Interviewer: The target is a YolD-like family protein from Bacillaceae: MSIMPNEKAMDIQRSMSLAMEYQREISVIYLQNGQILHFIGFIHYWNEETDDIRIINTFGDIIRLKLDEVVILYVLEANSLNINTGHHNL

The starting binder is an antibody Fv: VH: EVQLVESGGGLVQPKGSLKLSCAASGFTFNDFSMNWVRQAPGKGLEWVARITNDIMSYVTYYADSVKDRFTISRDDSQSMLYLQMNNLKTEDTAMYYCVRGMMDYWGQGTSVTVSS VL: DIQMTQSPASLSASVGETVTITCRASGNVGYELAWFQQKQGKSPQLLVYNTYYLKDGVPSRFSGSGSGTQYSLKINSLQPEDFGSYYCQHSDLTSATFGGGTKLEIK

Folding the sequences together gives this model.
């Protein structure tokens, strides 16, 4: 199974936009220096022109990524009581 | 490999002071918040303090039990974490652990005993 | 502050059994819930973070679940190396709180 690089990048960018808009945690699997790594946090900074991404977790830890280092990115569901149900985005 | 090595523990009298140190290596220290967590003999874990990194402006947070008596600090140029403990009480007797950010790496601990 | 009530306080089980440890929060902690293992005489080690995710190297027989105020750690097919103490923990930027612990002993 393969996804063309342009389509993969657009899917990730849509997920990032949704996460930032709705202030959602993300789960990201990324490749750096030949290692597959995992991080959970909030997108703190995204420069769409340079593809620089900075993610911060609830401990205040930070990772720095380029968009092309992202293998997969999930937007996590909020686990709180009924916040207004008008947000049905995927 | 990530390493955290605590030092500075020992025996101290009530109302005394002690400063703990933690030497960090194997990771970019400046990217992480740091914590102290303690464990009294035969008891559970108690978070003591956190200090954030430079991007988060080095903000400090403390458990109520130690607030105004303990001061957490860091020296990023030397990859060192510190805990200044003042006005010590017997309840402060514990193993003190240096703990990285999301608590994924822990040191081996340094023992503090507060006793007459 | 959020308080974490962990149960049971102690548990005896045989190798090969499946056990579940629970943690109740005094308020909604979302997904910000971790589990730690501490073997006798050793420092704690992270097992599960953000409710569901295993730290690298943790065997798949461990699993975390829960939401809101109720969380569980399940250990399938216990192995000899799994005996020890387990702690749940909630953390946000400003604080961290551990549960009281569960001592898992060999029957």
């Amino acid at each position: 199974m393969s996804i063309m690089p342009n389509e993969k990048a657009m899917d990730i960018q849509r997920s990032m936009s949704l996460a930032m808009e709705y202030q959602r945690e993300i789960s990201v699997i990324y490749l750096q220096n030949g290692q597959i790594l995992h991080f959970i946090g909030f997108i703190h900074y995204w420069n769409e022109e340079t593809d620089d991404i900075r993610i911060i977790n609830t401990f205040g830890d930070i990772i720095r990524l380029k968009l092309d280092e992202v293998v997969i990115l999930y937007v996590l569901e909020a686990n709180s009581l009924n916040i207004n149900t008008g947000h049905h985005n995927l | 490999e990530v390493q955290l090595v605590e030092s500075g523990g020992g025996l101290v009298q009530p109302k005394g002071s002690l400063k703990l140190s933690c030497a960090a290596s194997g990771f970019t220290f400046n990217d992480f918040s740091m914590n102290w967590v303690r464990q009294a003999p035969g008891k559970g874990l108690e978070w003591v303090a956190r200090i954030t990194n430079d991007i988060m402006s080095y903000v400090t947070y403390y458990a109520d039990s130690v607030k105004d008596r303990f001061t957490i600090s860091r020296d990023d140029s030397q990859s060192m974490l510190y805990l200044q403990m003042n006005n010590l009480k017997t309840e402060d007797t514990a193993m003190y652990y240096c703990v990285r950010g999301m608590m994924d790496y822990w040191g081996q601990g340094t023992s503090v005993t507060v006793s007459s | 502050d959020i308080q974490m009530t962990q149960s049971p306080a102690s548990l005896s089980a045989s190798v090969g059994e499946t056990v579940t440890i629970t943690c109740r929060a005094s308020g909604n902690v979302g997904y910000e819930l971790a589990w730690f293992q501490q073997k006798q005489g050793k420092s704690p080690q992270l097992l599960v973070y953000n409710t569901y995710y295993l730290k690298d190297g943790v065997p798949s027989r461990f699993s975390g679940s829960g939401s809101g105020t109720q969380y569980s750690l399940k250990i399938n097919s216990l192995q000899p190396e799994d005996f020890g103490s387990y702690y749940c923990q909630h953390s946000d930027l400003t604080s961290a709180t551990f549960g009281g612990g569960t001592k898992l002993e060999i029957k």

Where do they meet?

Designer: Mainly along the target's stretch from I56 to R64, including the T58 and F59 loop, and on a strand patch at H38 and I40. Binder residues carry H: or L: for heavy or light chain, numbered sequentially along each; unprefixed residues are the target's. All structures and binding outcomes here are computed, not measured.

Interviewer: Weaker or stronger: the binder with H:D31E+L:G30L?

Designer: H:D31 makes a backbone hydrogen bond with I62 and a salt bridge with R64; L:G30 grazes N79. The prediction is much weaker, with no reliable placement. Glutamate keeps the charge, so its extra length may matter, but leucine could also be responsible.

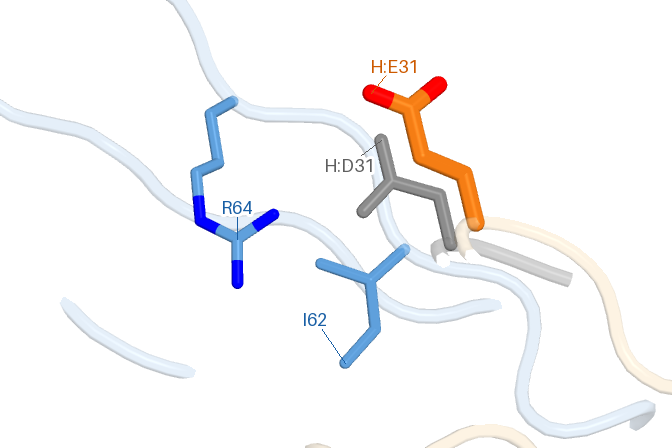
H:D31E beside I62 and R64, with the old side chain gray, the new one orange and target residues blue. Only one of the repeated predictions is pictured each time, with dashes for its possible hydrogen bonds; some don't hold up in repeat predictions, and the text doesn't count them.

Interviewer: L:Y53, in CDR-L2, rests against H38 and I40. Is the binder improved by L:Y53R?

Designer: It appears not; predicted binding worsens, and arginine's position is uncertain. A flexible, charged chain probably covers that patch less well than a ring.

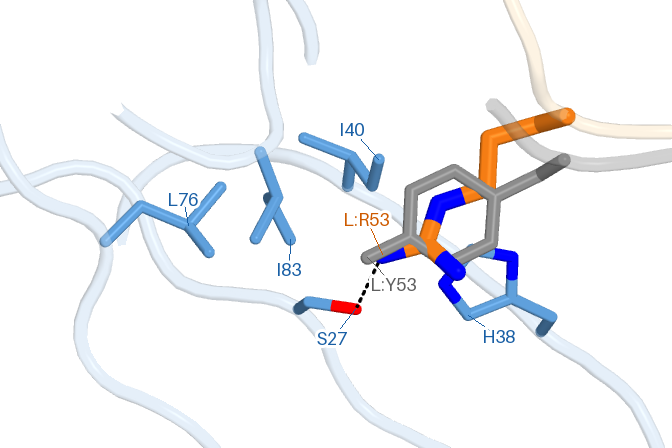
L:Y53R near H38 and I40.

Interviewer: What is the expected effect of L:Y53L+L:S91N?

Designer: Besides that same tyrosine, this replaces a CDR-L3 serine lying against F59. It is expected to diminish binding. The model settles on no pose, so neither swap can be singled out.

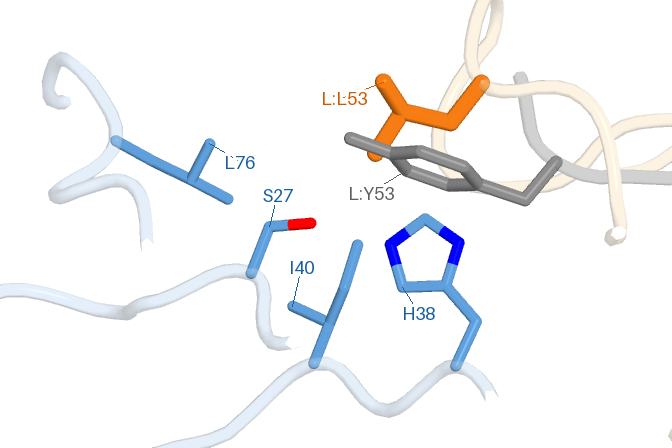
L:Y53L near H38 and I40.

Interviewer: H:D31R+L:S91N changes the partners of R64 and F59. Is it worse than the best design so far?

Designer: Yes, predicted to be far worse, with no dependable geometry. Arginine facing R64 would plausibly turn attraction into repulsion, though asparagine may contribute.

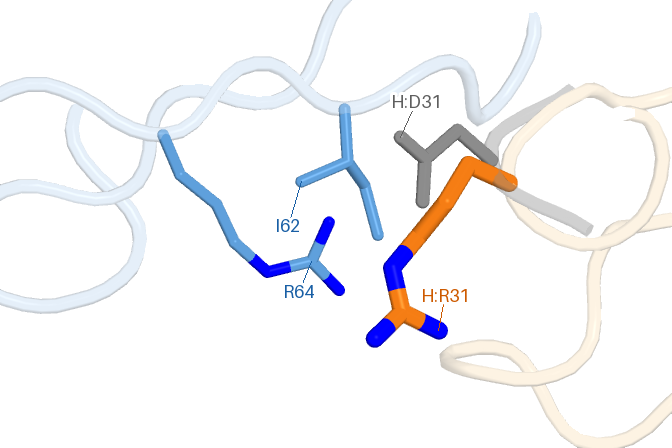
H:D31R overlaid on the earlier pose, with I62 and R64.

Interviewer: H:R50 and L:S91 both touch F59. What happens to binding with H:R50M+L:S91Y?

Designer: It likely goes down. The new contacts are unresolved; tyrosine may crowd F59, or the arginine may be missed.

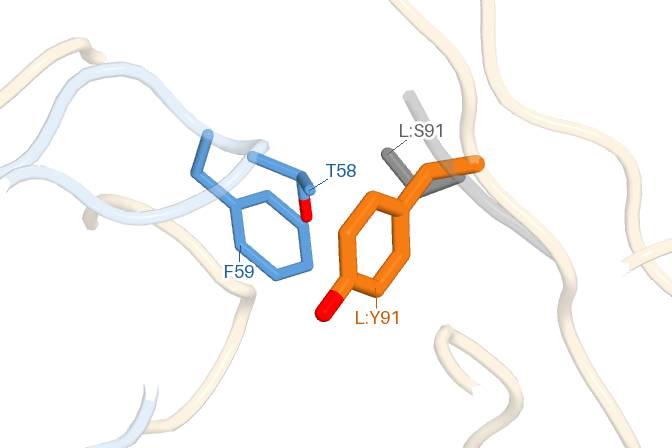
L:S91Y overlaid on the earlier pose, with T58 and F59.

Interviewer: H:M56 leans on I56, and L:Y31 on N79. Does H:M56L+L:Y31L damage the interface?

Designer: No, it likely benefits binding, and this becomes the best design so far. The pose shifts: H:L56 meets both I56 and G60, while L:L31 has no lasting contact. Branched leucine may fit that nonpolar spot more snugly, but the swaps aren't separated.

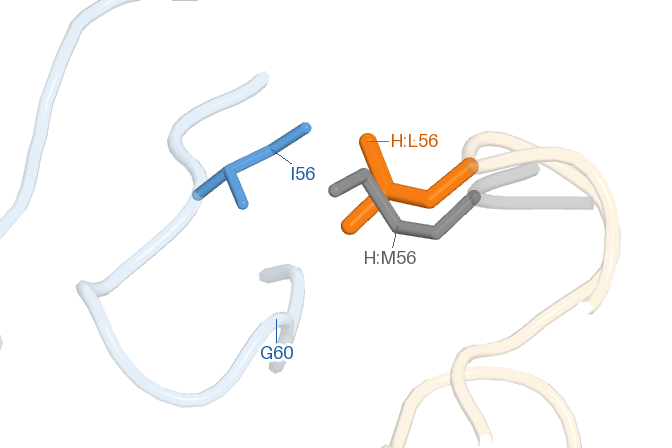
H:M56L beside I56 and G60.

Interviewer: Building on that, weaker or stronger with H:G101Y+L:Y52E?

Designer: H:G101, in CDR-H3, just brushes F59 and D61; L:Y52 has no stable partner. The prediction is much weaker, without a trustworthy pose. There may be no room for a ring where glycine sits.

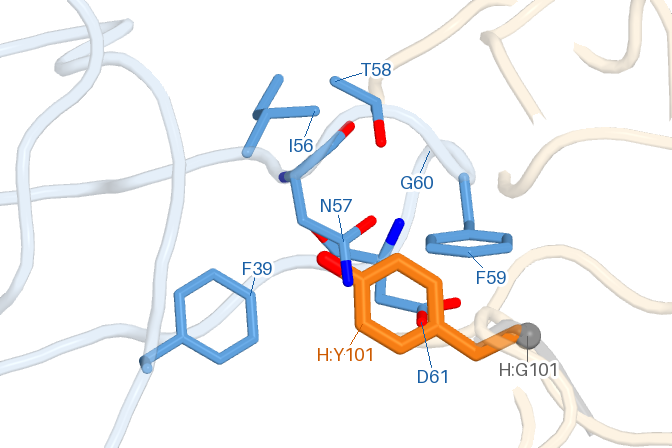
H:G101Y overlaid on the earlier pose, near F59 and D61.

Interviewer: Does H:G101I+L:Y53A improve it, replacing that glycine and the ring on H38 and I40?

Designer: It appears not; predicted binding worsens sharply, and the arrangement is unclear. Added bulk at one site and lost coverage at the other could both hurt.

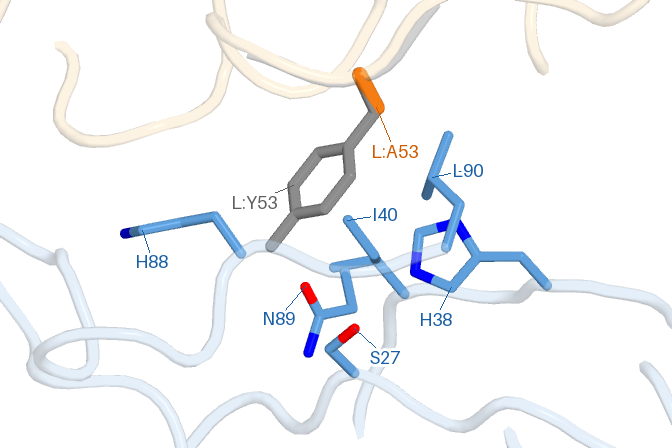
L:Y53A overlaid on the earlier pose, near H38 and I40.

Interviewer: L:Y52 holds nothing steadily, and L:S91 touches F59. What should we expect from L:Y52F+L:S91I?

Designer: Diminished binding, by prediction. Neither new residue keeps a contact, and the pose moves. H:L56 trades I56 for F59, H:I55 picks up I56, and H:M102 loses its backbone hydrogen bond to D61. Isoleucine may be too bulky beside F59.

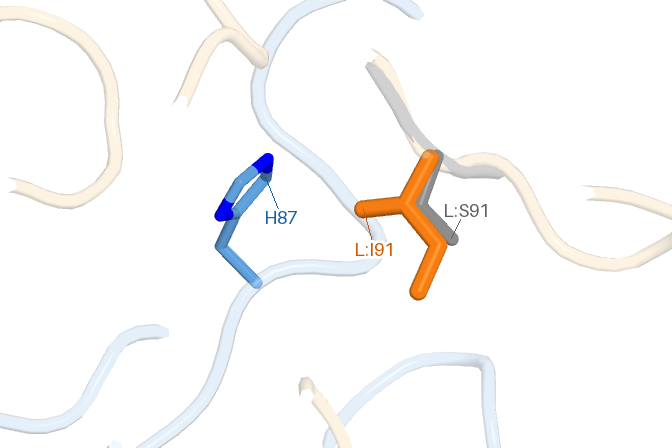
L:S91I with H87, the old binder overlaid on the new pose.

Interviewer: H:D31 holds I62 and R64, while H:L56 covers I56 and G60. Is H:D31Q+H:L56Y worse than the best design so far?

Designer: Yes, far worse in the model, which cannot place it with confidence. Neutral glutamine cannot form the salt bridge, and tyrosine may be oversized; either could explain it.

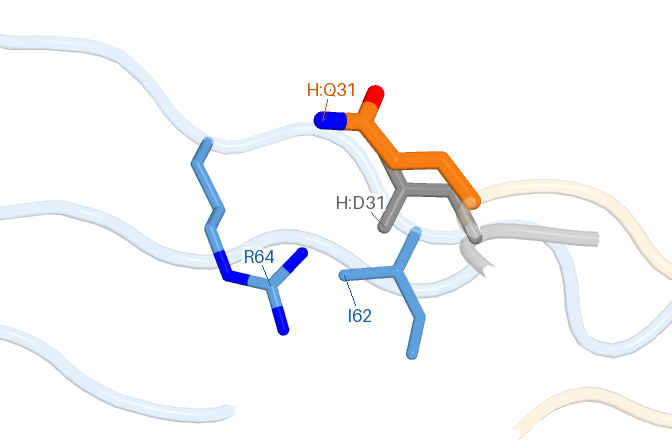
H:D31Q beside I62 and R64.

Interviewer: L:E32, in CDR-L1, touches and hydrogen-bonds to T58 and sits near E25. What happens with L:E32K?

Designer: Binding likely goes up, and the swap is kept. Lysine still lies against T58 and forms a salt bridge with E25. Replacing repulsion with attraction apparently outweighs losing two hydrogen bonds, the one to T58 and one from H:S33 to D61.

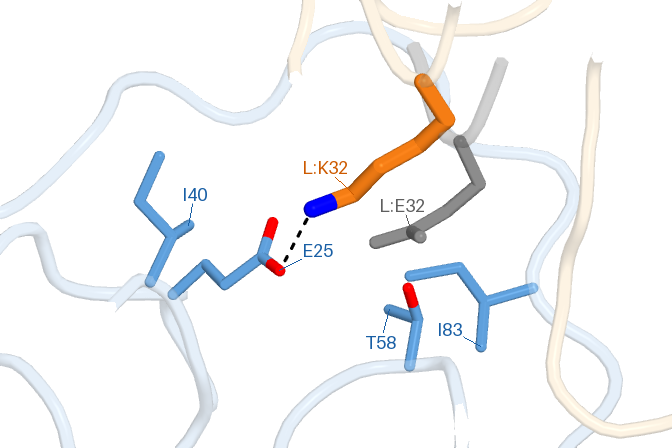
L:E32K with E25 and T58.

Interviewer: H:G101 skims F59 and D61, and L:Y53 covers H38 and I40. Does H:G101T+L:Y53F harm the interface?

Designer: Yes, binding likely suffers badly. Threonine presses on F59 and D61, the pose shifts, and L:F53 meets I29 and H38, leaving I40. H:M102 loses both its F59 contact and its backbone bond to D61. Even a small side chain at H:101 may push the target's loop away, though the missing tyrosine hydroxyl could matter too.

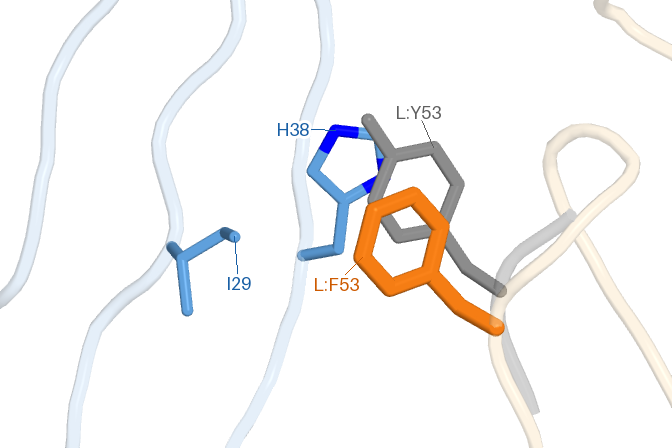
L:Y53F with I29 and H38, the old binder overlaid on the new pose.

Interviewer: H:I55, in CDR-H2, rests on I62, and L:S91 on F59. Weaker or stronger with H:I55E+L:S91G?

Designer: Stronger, the model predicts, so both carry forward. Glutamate keeps the I62 contact, lies against and hydrogen-bonds to H44, and forms a salt bridge with R54. Glycine only grazes F59, and L:G30 gains a backbone hydrogen bond to N79. The new charge pair is a plausible cause, but extra room around F59 may help.

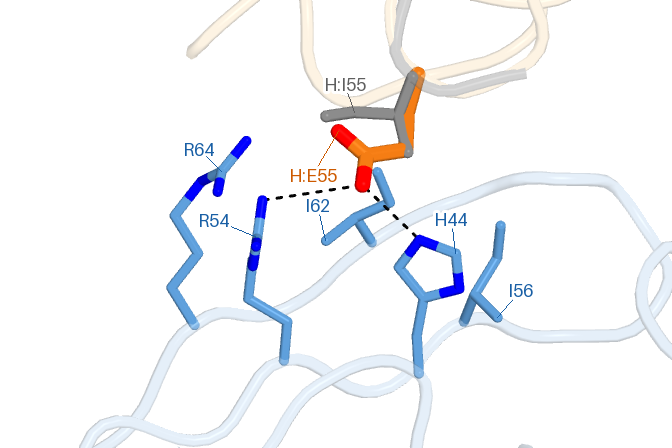
H:I55E with H44, R54 and I62.

Interviewer: H:F32 sits against D61, and L:L31 has no regular partner. Is the binder improved by H:F32Y+L:L31N?

Designer: It appears not; predicted binding drops. Tyrosine still meets D61, asparagine just reaches N79, and L:G30 loses its bond to N79, which may be part of the cost.

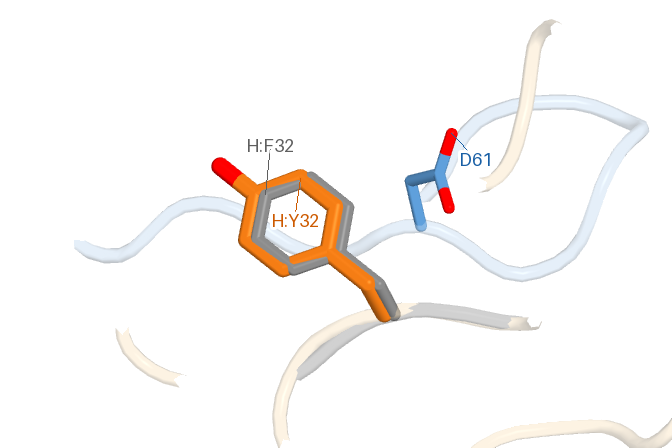
H:F32Y beside D61, in the double swap.

Interviewer: And the expected effect of H:F32Y alone, at that same D61 contact?

Designer: It is expected to diminish binding, so the added hydroxyl is enough to hurt. The ring still sits against D61, and the contacts don't explain the drop.

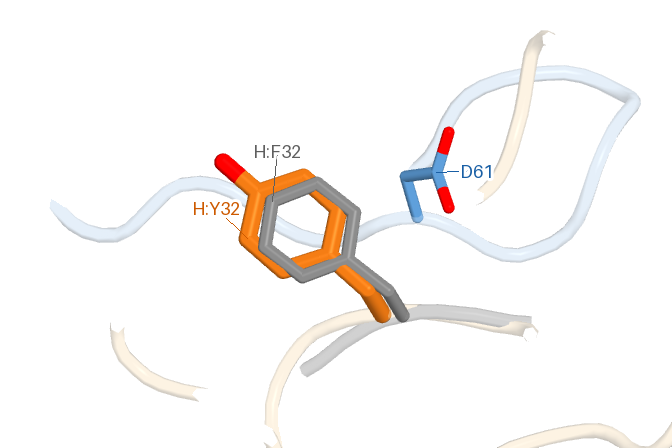
H:F32Y beside D61, as a single swap.

Interviewer: L:T94, in CDR-L3, makes no consistent contact. Is L:T94S worse than the best design so far?

Designer: No, they're predicted to be comparable. Serine doesn't engage the target either, so the lost methyl probably matters little. The threonine stays.

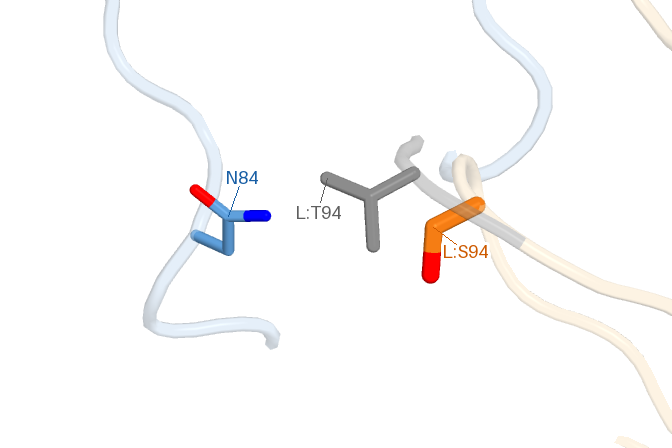
L:T94S with N84.

Interviewer: Which design is best overall?

Designer: The one with H:I55E+H:M56L+L:Y31L+L:E32K+L:S91G. It is predicted to bind far better than the start, with moderate confidence in its interface: VH: EVQLVESGGGLVQPKGSLKLSCAASGFTFNDFSMNWVRQAPGKGLEWVARITNDELSYVTYYADSVKDRFTISRDDSQSMLYLQMNNLKTEDTAMYYCVRGMMDYWGQGTSVTVSS VL: DIQMTQSPASLSASVGETVTITCRASGNVGLKLAWFQQKQGKSPQLLVYNTYYLKDGVPSRFSGSGSGTQYSLKINSLQPEDFGSYYCQHGDLTSATFGGGTKLEIK

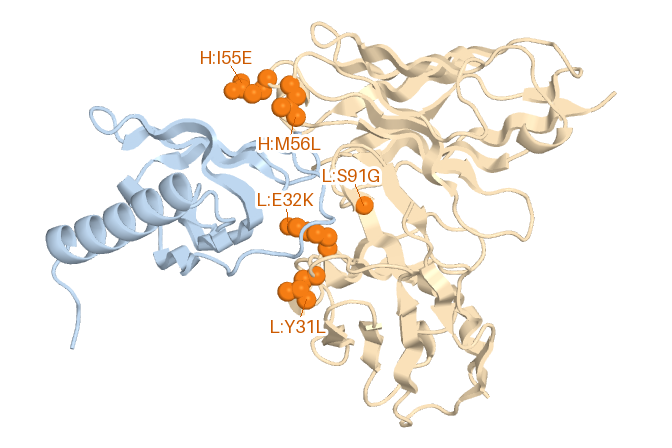
The final complex, target pale blue and binder pale orange, with changed side chains as orange spheres.

Interviewer: What does this target want from a binder?

Designer: The predictions favor preserving the hydrogen bonds that H:D31, H:S33, H:N53, H:M102 and L:L93 make along T58 to I62, mostly through backbone atoms. Around that core they favor complementary charges: aspartate at H:31 for R64, glutamate at H:55 for R54, and lysine at L:32 for E25. They also favor leucine at H:56 against I56, phenylalanine at H:32, tyrosine at L:53 over H38 and I40, and glycine at H:101 and L:91 beside F59.

They argue against an acid near E25, a hydroxyl on H:F32, bulk around F59, and replacing H:D31 or L:Y53. The evidence is clearest for L:E32K, H:F32Y and L:Y53R, each made alone; the other preferences rest on paired swaps.